# Substitutions in a minibinder against SH3 domain-binding glutamic acid-rich-like protein

The target was the SH3 domain-binding glutamic acid-rich-like protein of jawed vertebrates, a small protein with a thioredoxin-like fold.

Target sequence: MVIKVFIASSSGSTAIKKQQQDIMGFLTVNKIDFEECDIVTSEDNRKWMREHVPEDFRPTTGVPLPPQIFNEEHYCGNYEAFFDAREEHAVYAFLGLTAPPGSKEAEALTRREQQ

The site consisted mostly of target loops: A8 to G12, I39 to T41, and a stretch from P59 to P66. Beside these lay I16, E43, R46 and R50. The binder was a 66-residue miniprotein that approached the site with two helices.

Starting binder sequence: SKEEIEKKFIKQIELLQIAYGLLFSGLINLAINNPKEKEKYIKAIKELYKEFKEDLEKAIKEFEAQ

Structure prediction before any mutation:
């Protein structure tokens, strides 16, 4: 399973740069392997992202804004969805991964199932 | 309502500007920082302009059809 984060490199947008760094930093710190897919230098990455973000989550015309997160071909979400998942201790579920035993995510899942 | 249609069109144009502004600035920065590959990035900018033109024309046509 390969997590793919679609990003715009060499961007002038401070907000998007911070969002991309926040996602990739979280993945790195938690030792979650991922592939960085740049939509600036790669037309193929840009087209792939545009085609695979579900219709409900993209503009009618144009390019969806990065970052966009996939598990292989399956859409996980954008920065807002990632942020919300992190606040709920549900990032591993958001990524379609199994939470490590003893993690906050594993404990949160156990608590929800008991209620 | 006509007001809702106009707001949707304005929002759509704003999103196009943000997305393509991000992409163009990225390629321009690469061209500046990689002078040996400048022609490569200039060519990519021209191709990106074609993409932008197509998306803008679609947005305008949708607005005109309402």
């Amino acid at each position: 399973m390969v997590i793919k984060v679609f990003i715009a490199s060499s961007s002038g947008s401070t907000a998007i740069k911070k969002q991309q760094q926040d996602i990739m930093g979280f993945l790195t710190v938690n030792k979650i392997d991922f592939e960085e897919c740049d939509i600036v230098t790669s037309e193929d990455n840009r087209k792939w992202m545009r085609e695979h973000v579900p219709e409900d989550f993209r503009p009618t015309t144009g390019v969806p804004l990065p970052p966009q997160i996939f598990n292989e071909e399956h859409y996980c979400g954008n920065y807002e969805a990632f942020f919300d998942a992190r606040e709920e201790h549900a990032v591993y579920a958001f990524l379609g991964l199994t939470a490590p035993p003893g993690s906050k995510e594993a404990e949160a899942l156990t608590r929800r199932e008991q209620q | 309502s006509k007001e809702e249609i106009e707001k949707k069109f304005i929002k759509q144009i704003e999103l196009l500007q943000i997305a393509y502004g991000l992409l163009f600035s990225g390629l321009i920065n690469l061209a500046i920082n990689n002078p040996k590959e400048k022609e490569k990035y200039i060519k990519a900018i021209k191709e990106l302009y074609k993409e932008f033109k197509e998306d803008l024309e679609k947005a305008i046509k949708e607005f005109e059809a309402q």

From the binder's first helix, I18, Y20, L22, L23, L27 and L30 lay against the target, and N29 made a hydrogen bond to the backbone of target S10. The second helix contributed the charged residues E51, D55 and K58.

All structures and effects described here are predictions from a structural model, and none was verified by experiment. Each mutant was built on, and compared with, the best design so far. Substitutions always refer to the binder.

## 1. I18K/L22I

With I18K/L22I, both in the first helix, predicted affinity increased. Binder K18 lay against target L65 as the isoleucine had, which is plausible because lysine has a long hydrocarbon stem beneath its charged tip. Binder L22 had contacted target A8, S11, I16 and P66, whereas I22 kept only the nonpolar pair I16 and P66. Nearby, binder S25 gained a hydrogen bond to the backbone of target G12.

The differently branched side chain may have let the helix settle closer to that loop, although neither substitution was tested alone. Both were carried forward.

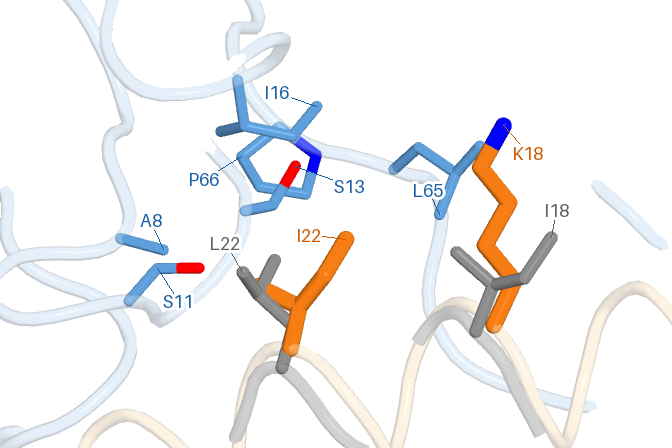
Binder I18K/L22I near target A8, S11, I16, L65 and P66, with old side chains in gray, new ones in orange and target residues in blue. Throughout, dashed lines are the polar contacts of just the one model drawn; the text counts only contacts that most of the models share.

## 2. A44Q

A44Q, in the second helix, was predicted to be tolerated, with no clear gain or loss. The alanine had made no lasting contact, and the longer glutamine only grazed target T41. A hydrogen bond also appeared between the backbone of binder G26 and target S10, without evident benefit. Position 44 seemed to lie at the rim, with room for a polar side chain. The mutant was not adopted.

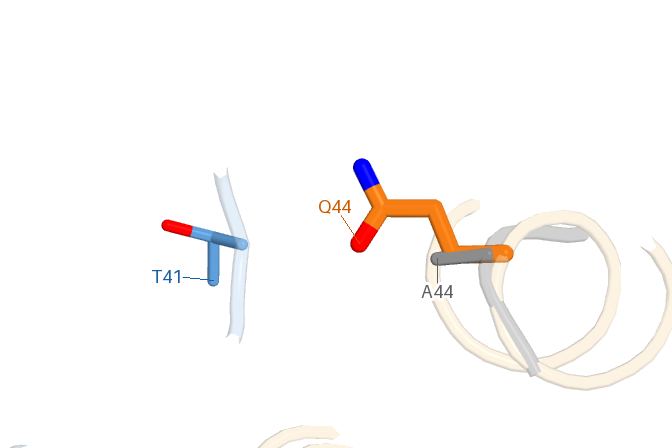
Binder A44Q beside target T41.

## 3. Y20Q/L27V

Y20Q/L27V was predicted to be severely damaging, and the mutant could not be placed reliably on the target. In the best design so far, binder Y20 had rested on target V63 and binder L27 on target V40. Glutamine lacks the broad ring of tyrosine, and valine has a shorter reach than leucine, so the first helix probably lost nonpolar support on two separate loops. Either change could have been responsible, and both were discarded.

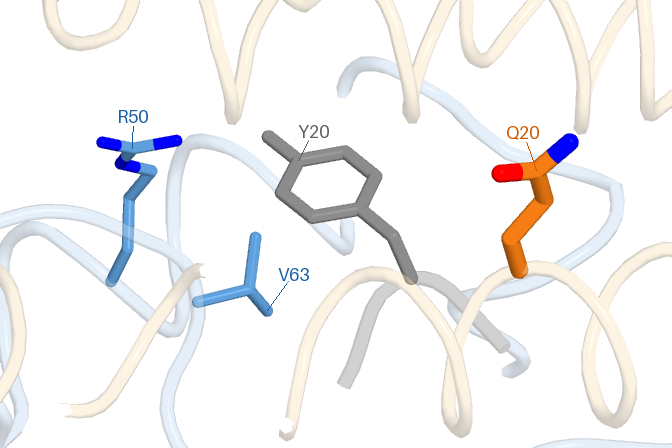
Binder Y20Q near target R50 and V63, with the mutant laid onto the earlier design's pose.

## 4. Y20K/I22R

The modelled interaction became much weaker with Y20K/I22R, leaving no dependable binding arrangement. Binder Y20 had covered target V63, while I22 had fitted against target I16 and P66. Placing positive charges on these nonpolar surfaces would be expected to cost hydration with little in return, and K20 might also have been repelled by target R50. The separate effects were unresolved, and neither substitution was kept.

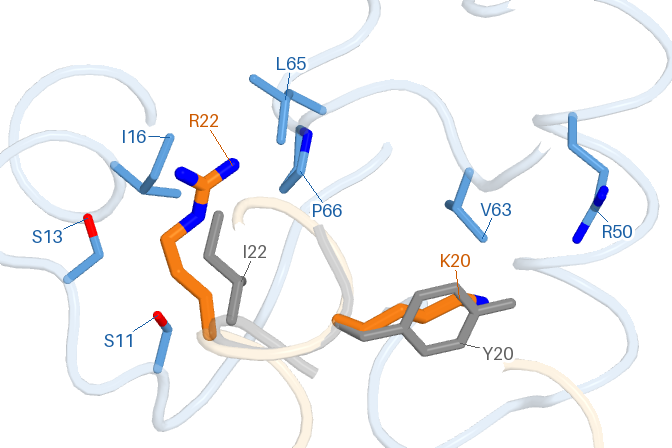
Binder Y20K/I22R laid onto the earlier design's pose, near target I16, R50, V63 and P66.

## 5. I22H/G26Q

Predicted affinity decreased sharply for I22H/G26Q, whose position on the target was uncertain. Histidine put a polar ring where binder I22 had met target I16 and P66. Binder G26 had skimmed target S9, S10, S11 and V40, and since glycine has no side chain, that close approach may have left no space for glutamine. Crowding and a poorer nonpolar fit were both plausible explanations. The pair was rejected.

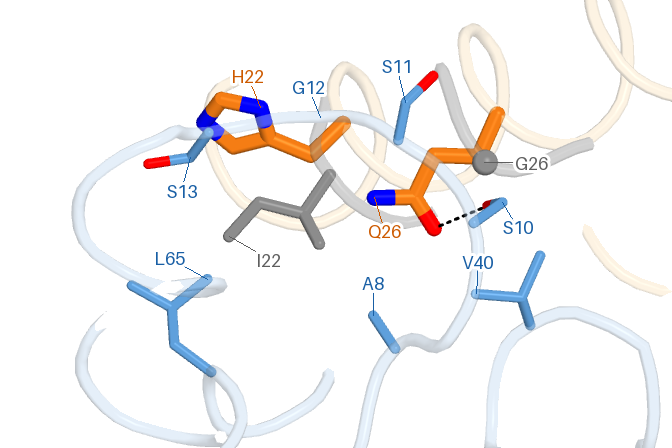
Binder I22H/G26Q among target A8, S10, S11, G12, V40 and L65.

## 6. L15V/E51A

L15V/E51A weakened the modelled interaction. In the first helix, binder V15 sat more firmly against target P59 than the leucine had. In the second, A51 made no stable contact, giving up the salt bridge from E51 to target R46 along with its unfavorable proximity to target E43. Binder K58 also came near the like-charged target R50.

The salt bridge may have been worth more than the relief from repulsion, but valine's lower preference for helices could also have contributed. Neither change was retained.

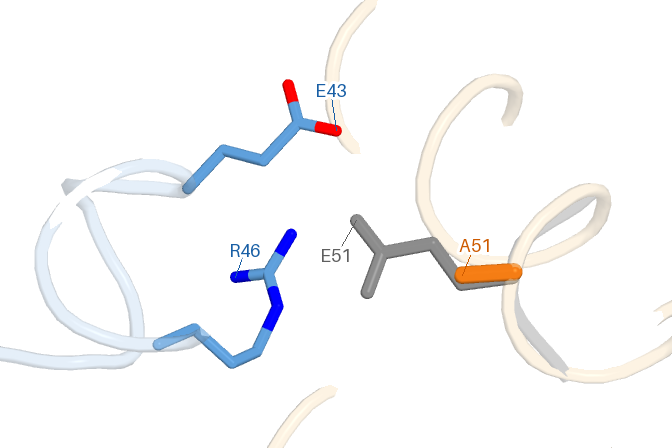
Binder E51A opposite target E43 and R46.

## 7. L30K

The single substitution L30K was predicted to be advantageous. Binder L30, late in the first helix, had leaned on target S10. Lysine preserved that contact, extended to target T41 and formed a hydrogen bond with target S9.

This part of the site is rich in hydroxyl groups, which probably explains why a flexible chain with a hydrogen-bonding tip suited it better than leucine. L30K joined I18K/L22I in the best design so far.

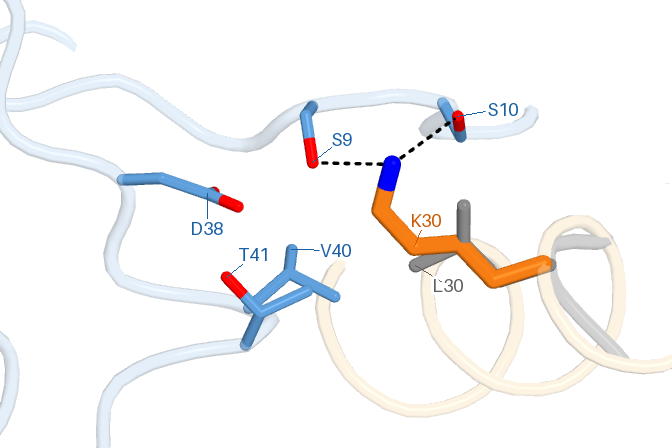
Binder L30K with target S9, S10, D38, V40 and T41.

## 8. L16I/A19E

A large drop in predicted affinity followed L16I/A19E. Binder L16 had brushed target T61 and G62, and the isoleucine brushed V63 instead. Binder A19 had sat against target V63, while the glutamate pressed on both V63 and L65. Elsewhere, binder Q12 and L15 gained contact with target T61 and P59, respectively, and binder Y20 formed a hydrogen bond to target R50. However, binder I22 lost target P66, and binder D55 lost target G62.

A carboxylate between nonpolar side chains is costly and may have displaced the helix, though L16I could not be excluded as a cause. The mutant was set aside.

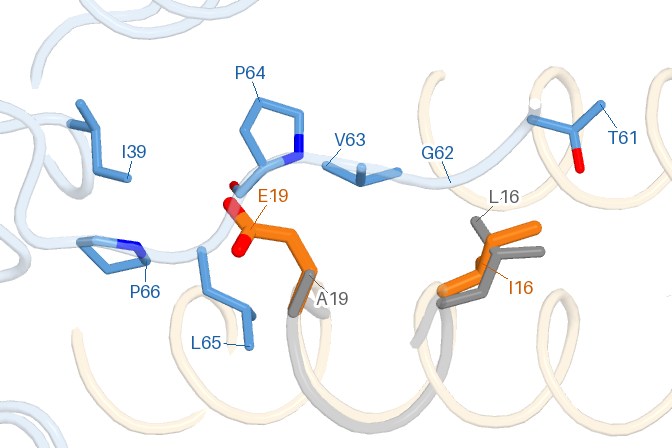
Binder L16I/A19E along the target loop containing T61, G62, V63, L65 and P66.

## 9. Q12N

Q12N left predicted affinity essentially unchanged. Binder Q12, in the first helix, had made a hydrogen bond to target T61, whereas the shorter asparagine merely approached T60. The bond therefore appeared to contribute little, perhaps because water can satisfy the same groups at the edge of an interface. Glutamine stayed in place.

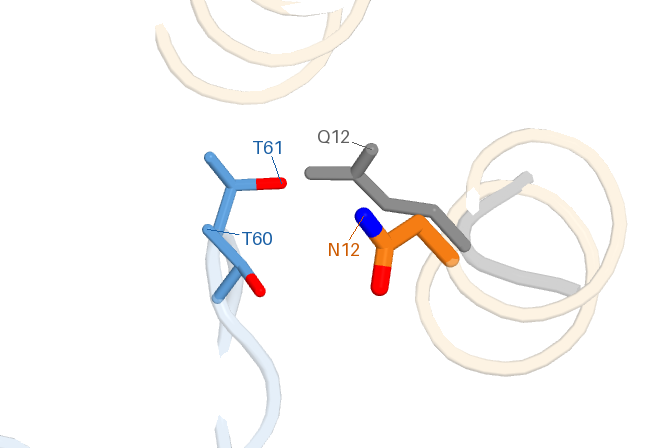
Binder Q12N next to target T60 and T61.

## 10. G21S

G21S was predicted to be tolerated but brought no advantage. Neither glycine nor serine at this first-helix position made a persistent contact with the target, so the added hydroxyl presumably had little to help or hinder. The substitution was not carried forward.

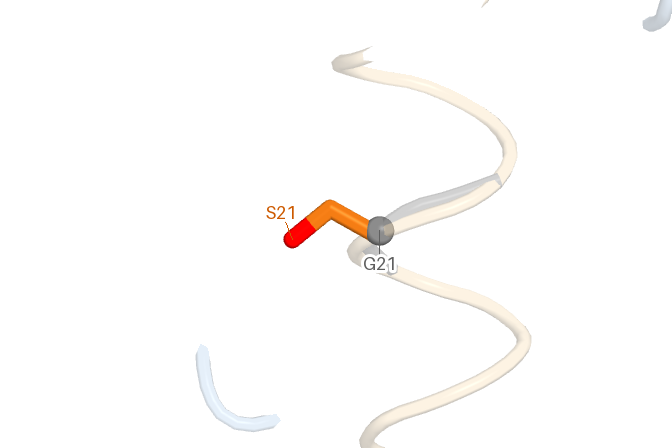
Binder G21S, with no target residue close enough to be drawn.

## 11. I22N

On its own, I22N was predicted to be damaging. The asparagine still touched target I16 and gained a hydrogen bond to target S11, but it lost the contact that isoleucine had made with P66. The new bond apparently did not compensate for the lost nonpolar surface.

This isolated change supported a hydrophobic requirement at binder position 22, consistent with the arginine and histidine double mutants. I22 was retained.

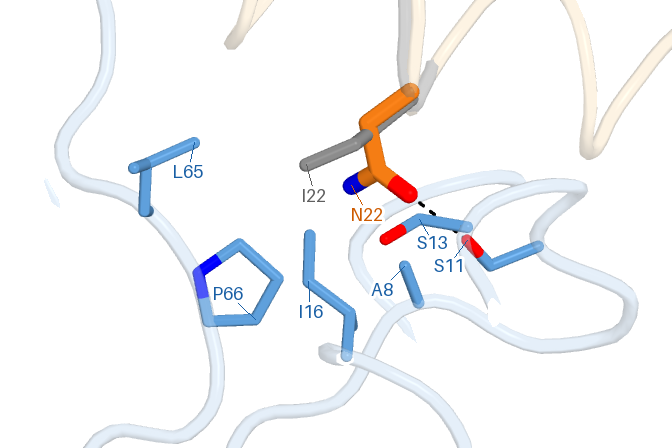
Binder I22N near target S11, I16, L65 and P66.

## 12. A59T

The modelled interaction was about as strong with A59T as without it. Binder A59, in the second helix, had made only glancing contact with target T61, and threonine formed a hydrogen bond to that residue. As with Q12N, a peripheral bond to T61 seemed to matter little. The best design so far kept its alanine.

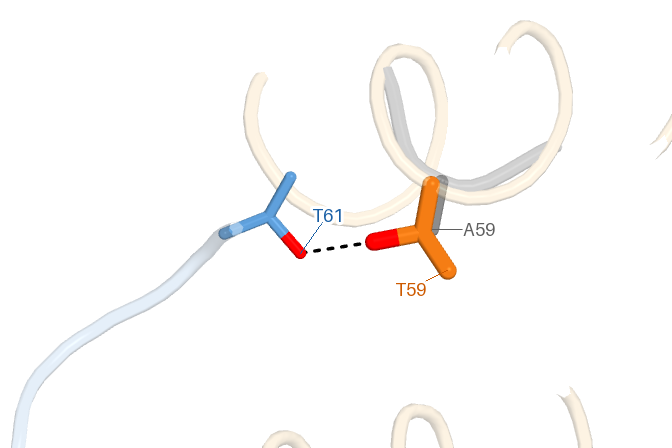
Binder A59T facing target T61.

## 13. L16K/Y41T

L16K/Y41T made the modelled interaction far weaker. Binder L16 had lightly touched target T61 and G62, and lysine retained only the light touch on T61. In the second helix, binder Y41 had grazed target T41, which its replacement did not reach. Binder Q12 lost its hydrogen bond to target T61, and binder E47 came close to the like-charged target E43.

These modest changes did not explain so large an effect. The two bulky residues may have helped support the binder's own fold, and both were left in place.

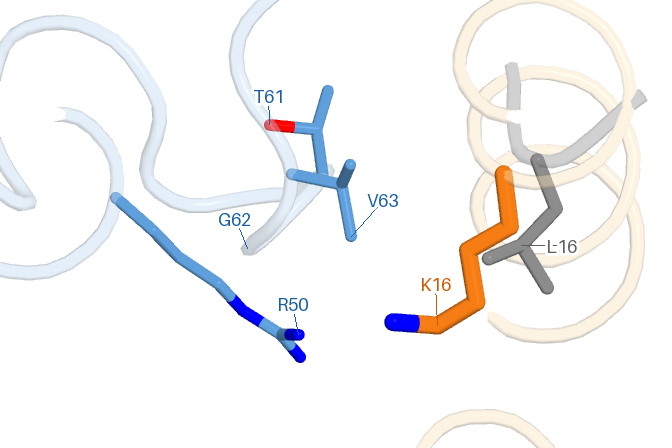
Binder L16K near target R50, T61, G62 and V63.

## 14. A44Q/D55N

Predicted affinity increased with A44Q/D55N, both in the second helix. Binder Q44 again only grazed target T41, where alanine had made no lasting contact. Binder D55 had formed a salt bridge with target R50 and rested on G62. N55 gave up the salt bridge but lay against both T61 and G62, bonding to T61 through its own backbone and also to the backbone of G62. Binder Q12 traded its bond to target T61 for bonds to the side chain and backbone of T60 and contact with P59, while binder A19 lost contact with target V63.

Because A44Q had been neutral in an earlier background, D55N was the likelier source of the gain. Unlike aspartate, asparagine can donate hydrogen bonds, which may suit a loop with exposed backbone. Both substitutions were carried forward.

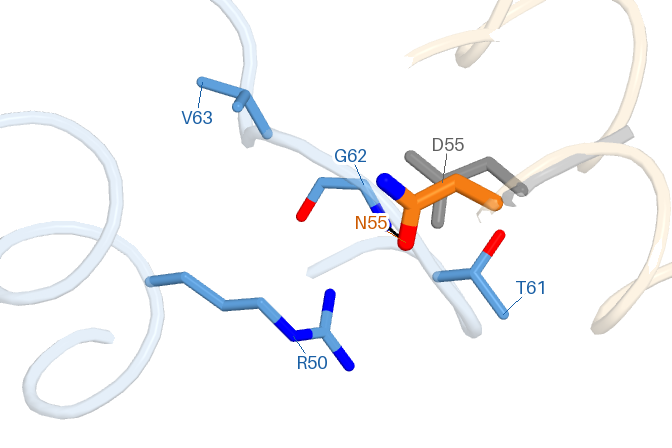
Binder D55N with target R50, T61, G62 and V63.

## 15. L23A/E51D

L23A/E51D was predicted to be highly damaging, and no trustworthy complex emerged. Binder L23 had nestled against target I39, V40 and R46, a space that alanine would leave largely empty. Aspartate kept the charge of binder E51 but might have been too short to pair well with target R46. Both changes affected the same patch, so their contributions could not be separated, and neither was adopted.

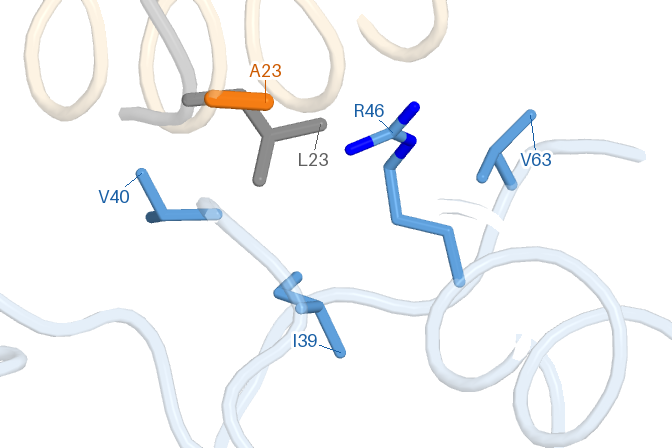
Binder L23A near target I39, V40, R46 and V63.

## 16. L27I/L48K

With L27I/L48K, predicted affinity fell steeply and the binder's placement became unreliable. Binder L27 had lain against target V40, and isoleucine, like the valine tried earlier, branches nearer the backbone and may have fitted poorly. Binder L48 had just reached target R46, so lysine could have introduced repulsion or disturbed the packing between the binder's helices. The cause remained ambiguous, and the mutant was discarded.

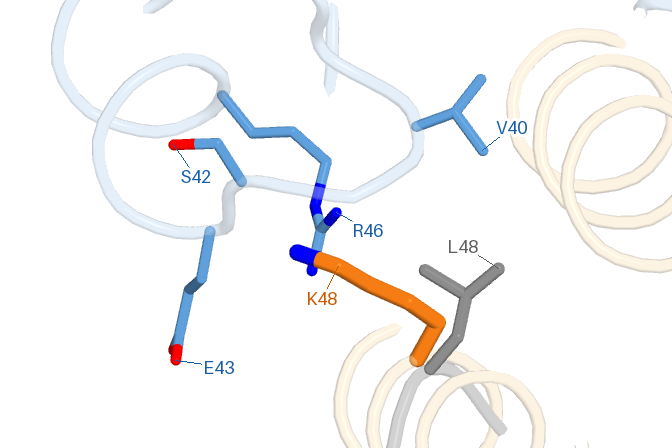
Binder L48K near target V40, E43 and R46, with the mutant laid onto the earlier design's pose.

## The final design and what the target favors

The best design overall was mutant 14, which carried I18K/L22I/L30K/A44Q/D55N. Its predicted affinity was far higher than that of the starting binder, and its interface was modelled with confidence.

Final binder sequence: SKEEIEKKFIKQIELLQKAYGILFSGLINKAINNPKEKEKYIKQIKELYKEFKENLEKAIKEFEAQ

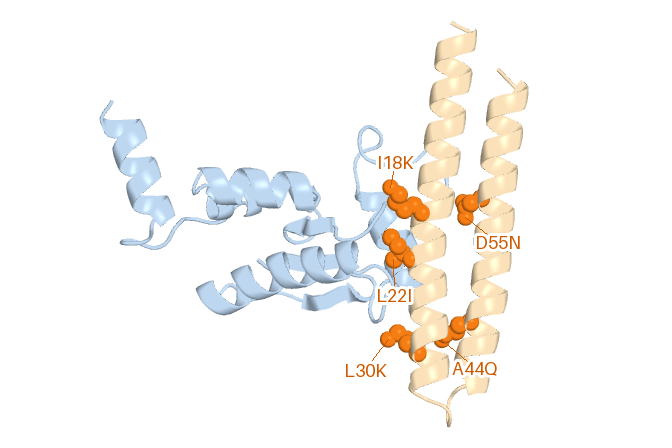
The final complex, with the target in pale blue, the binder in pale orange and side chains that differ from the start as orange spheres.

The predictions favored a nonpolar center on the binder's first helix: I22 against target I16 and P66, L23 against I39, V40 and R46, Y20 against G62 and V63, and L27 against V40. Only position 22 was probed alone, so the evidence for the others came from double mutants.

Around that center, they favored polar side chains able to bond to the target's loops. Binder S25, N29 and K30 engaged the loop from target S9 to G12, while binder Q12 and N55 engaged the loop from P59 to G62. Lysine at position 18 could still cover target L65, and E51 supplied a partner for target R46. Binder positions 12, 21, 44 and 59 accepted the polar replacements tried, with little predicted effect.

The changes to avoid, on these predictions, were polar or charged residues at position 22 and, less certainly, shrinking or reshaping Y20, L23 and L27. Mutants that enlarged A19 or G26, replaced L16, Y41 or L48, or altered E51 also fared poorly, although each carried a second substitution. An extra hydrogen bond was not enough in itself, and seemed most useful when the existing side-chain contacts were preserved.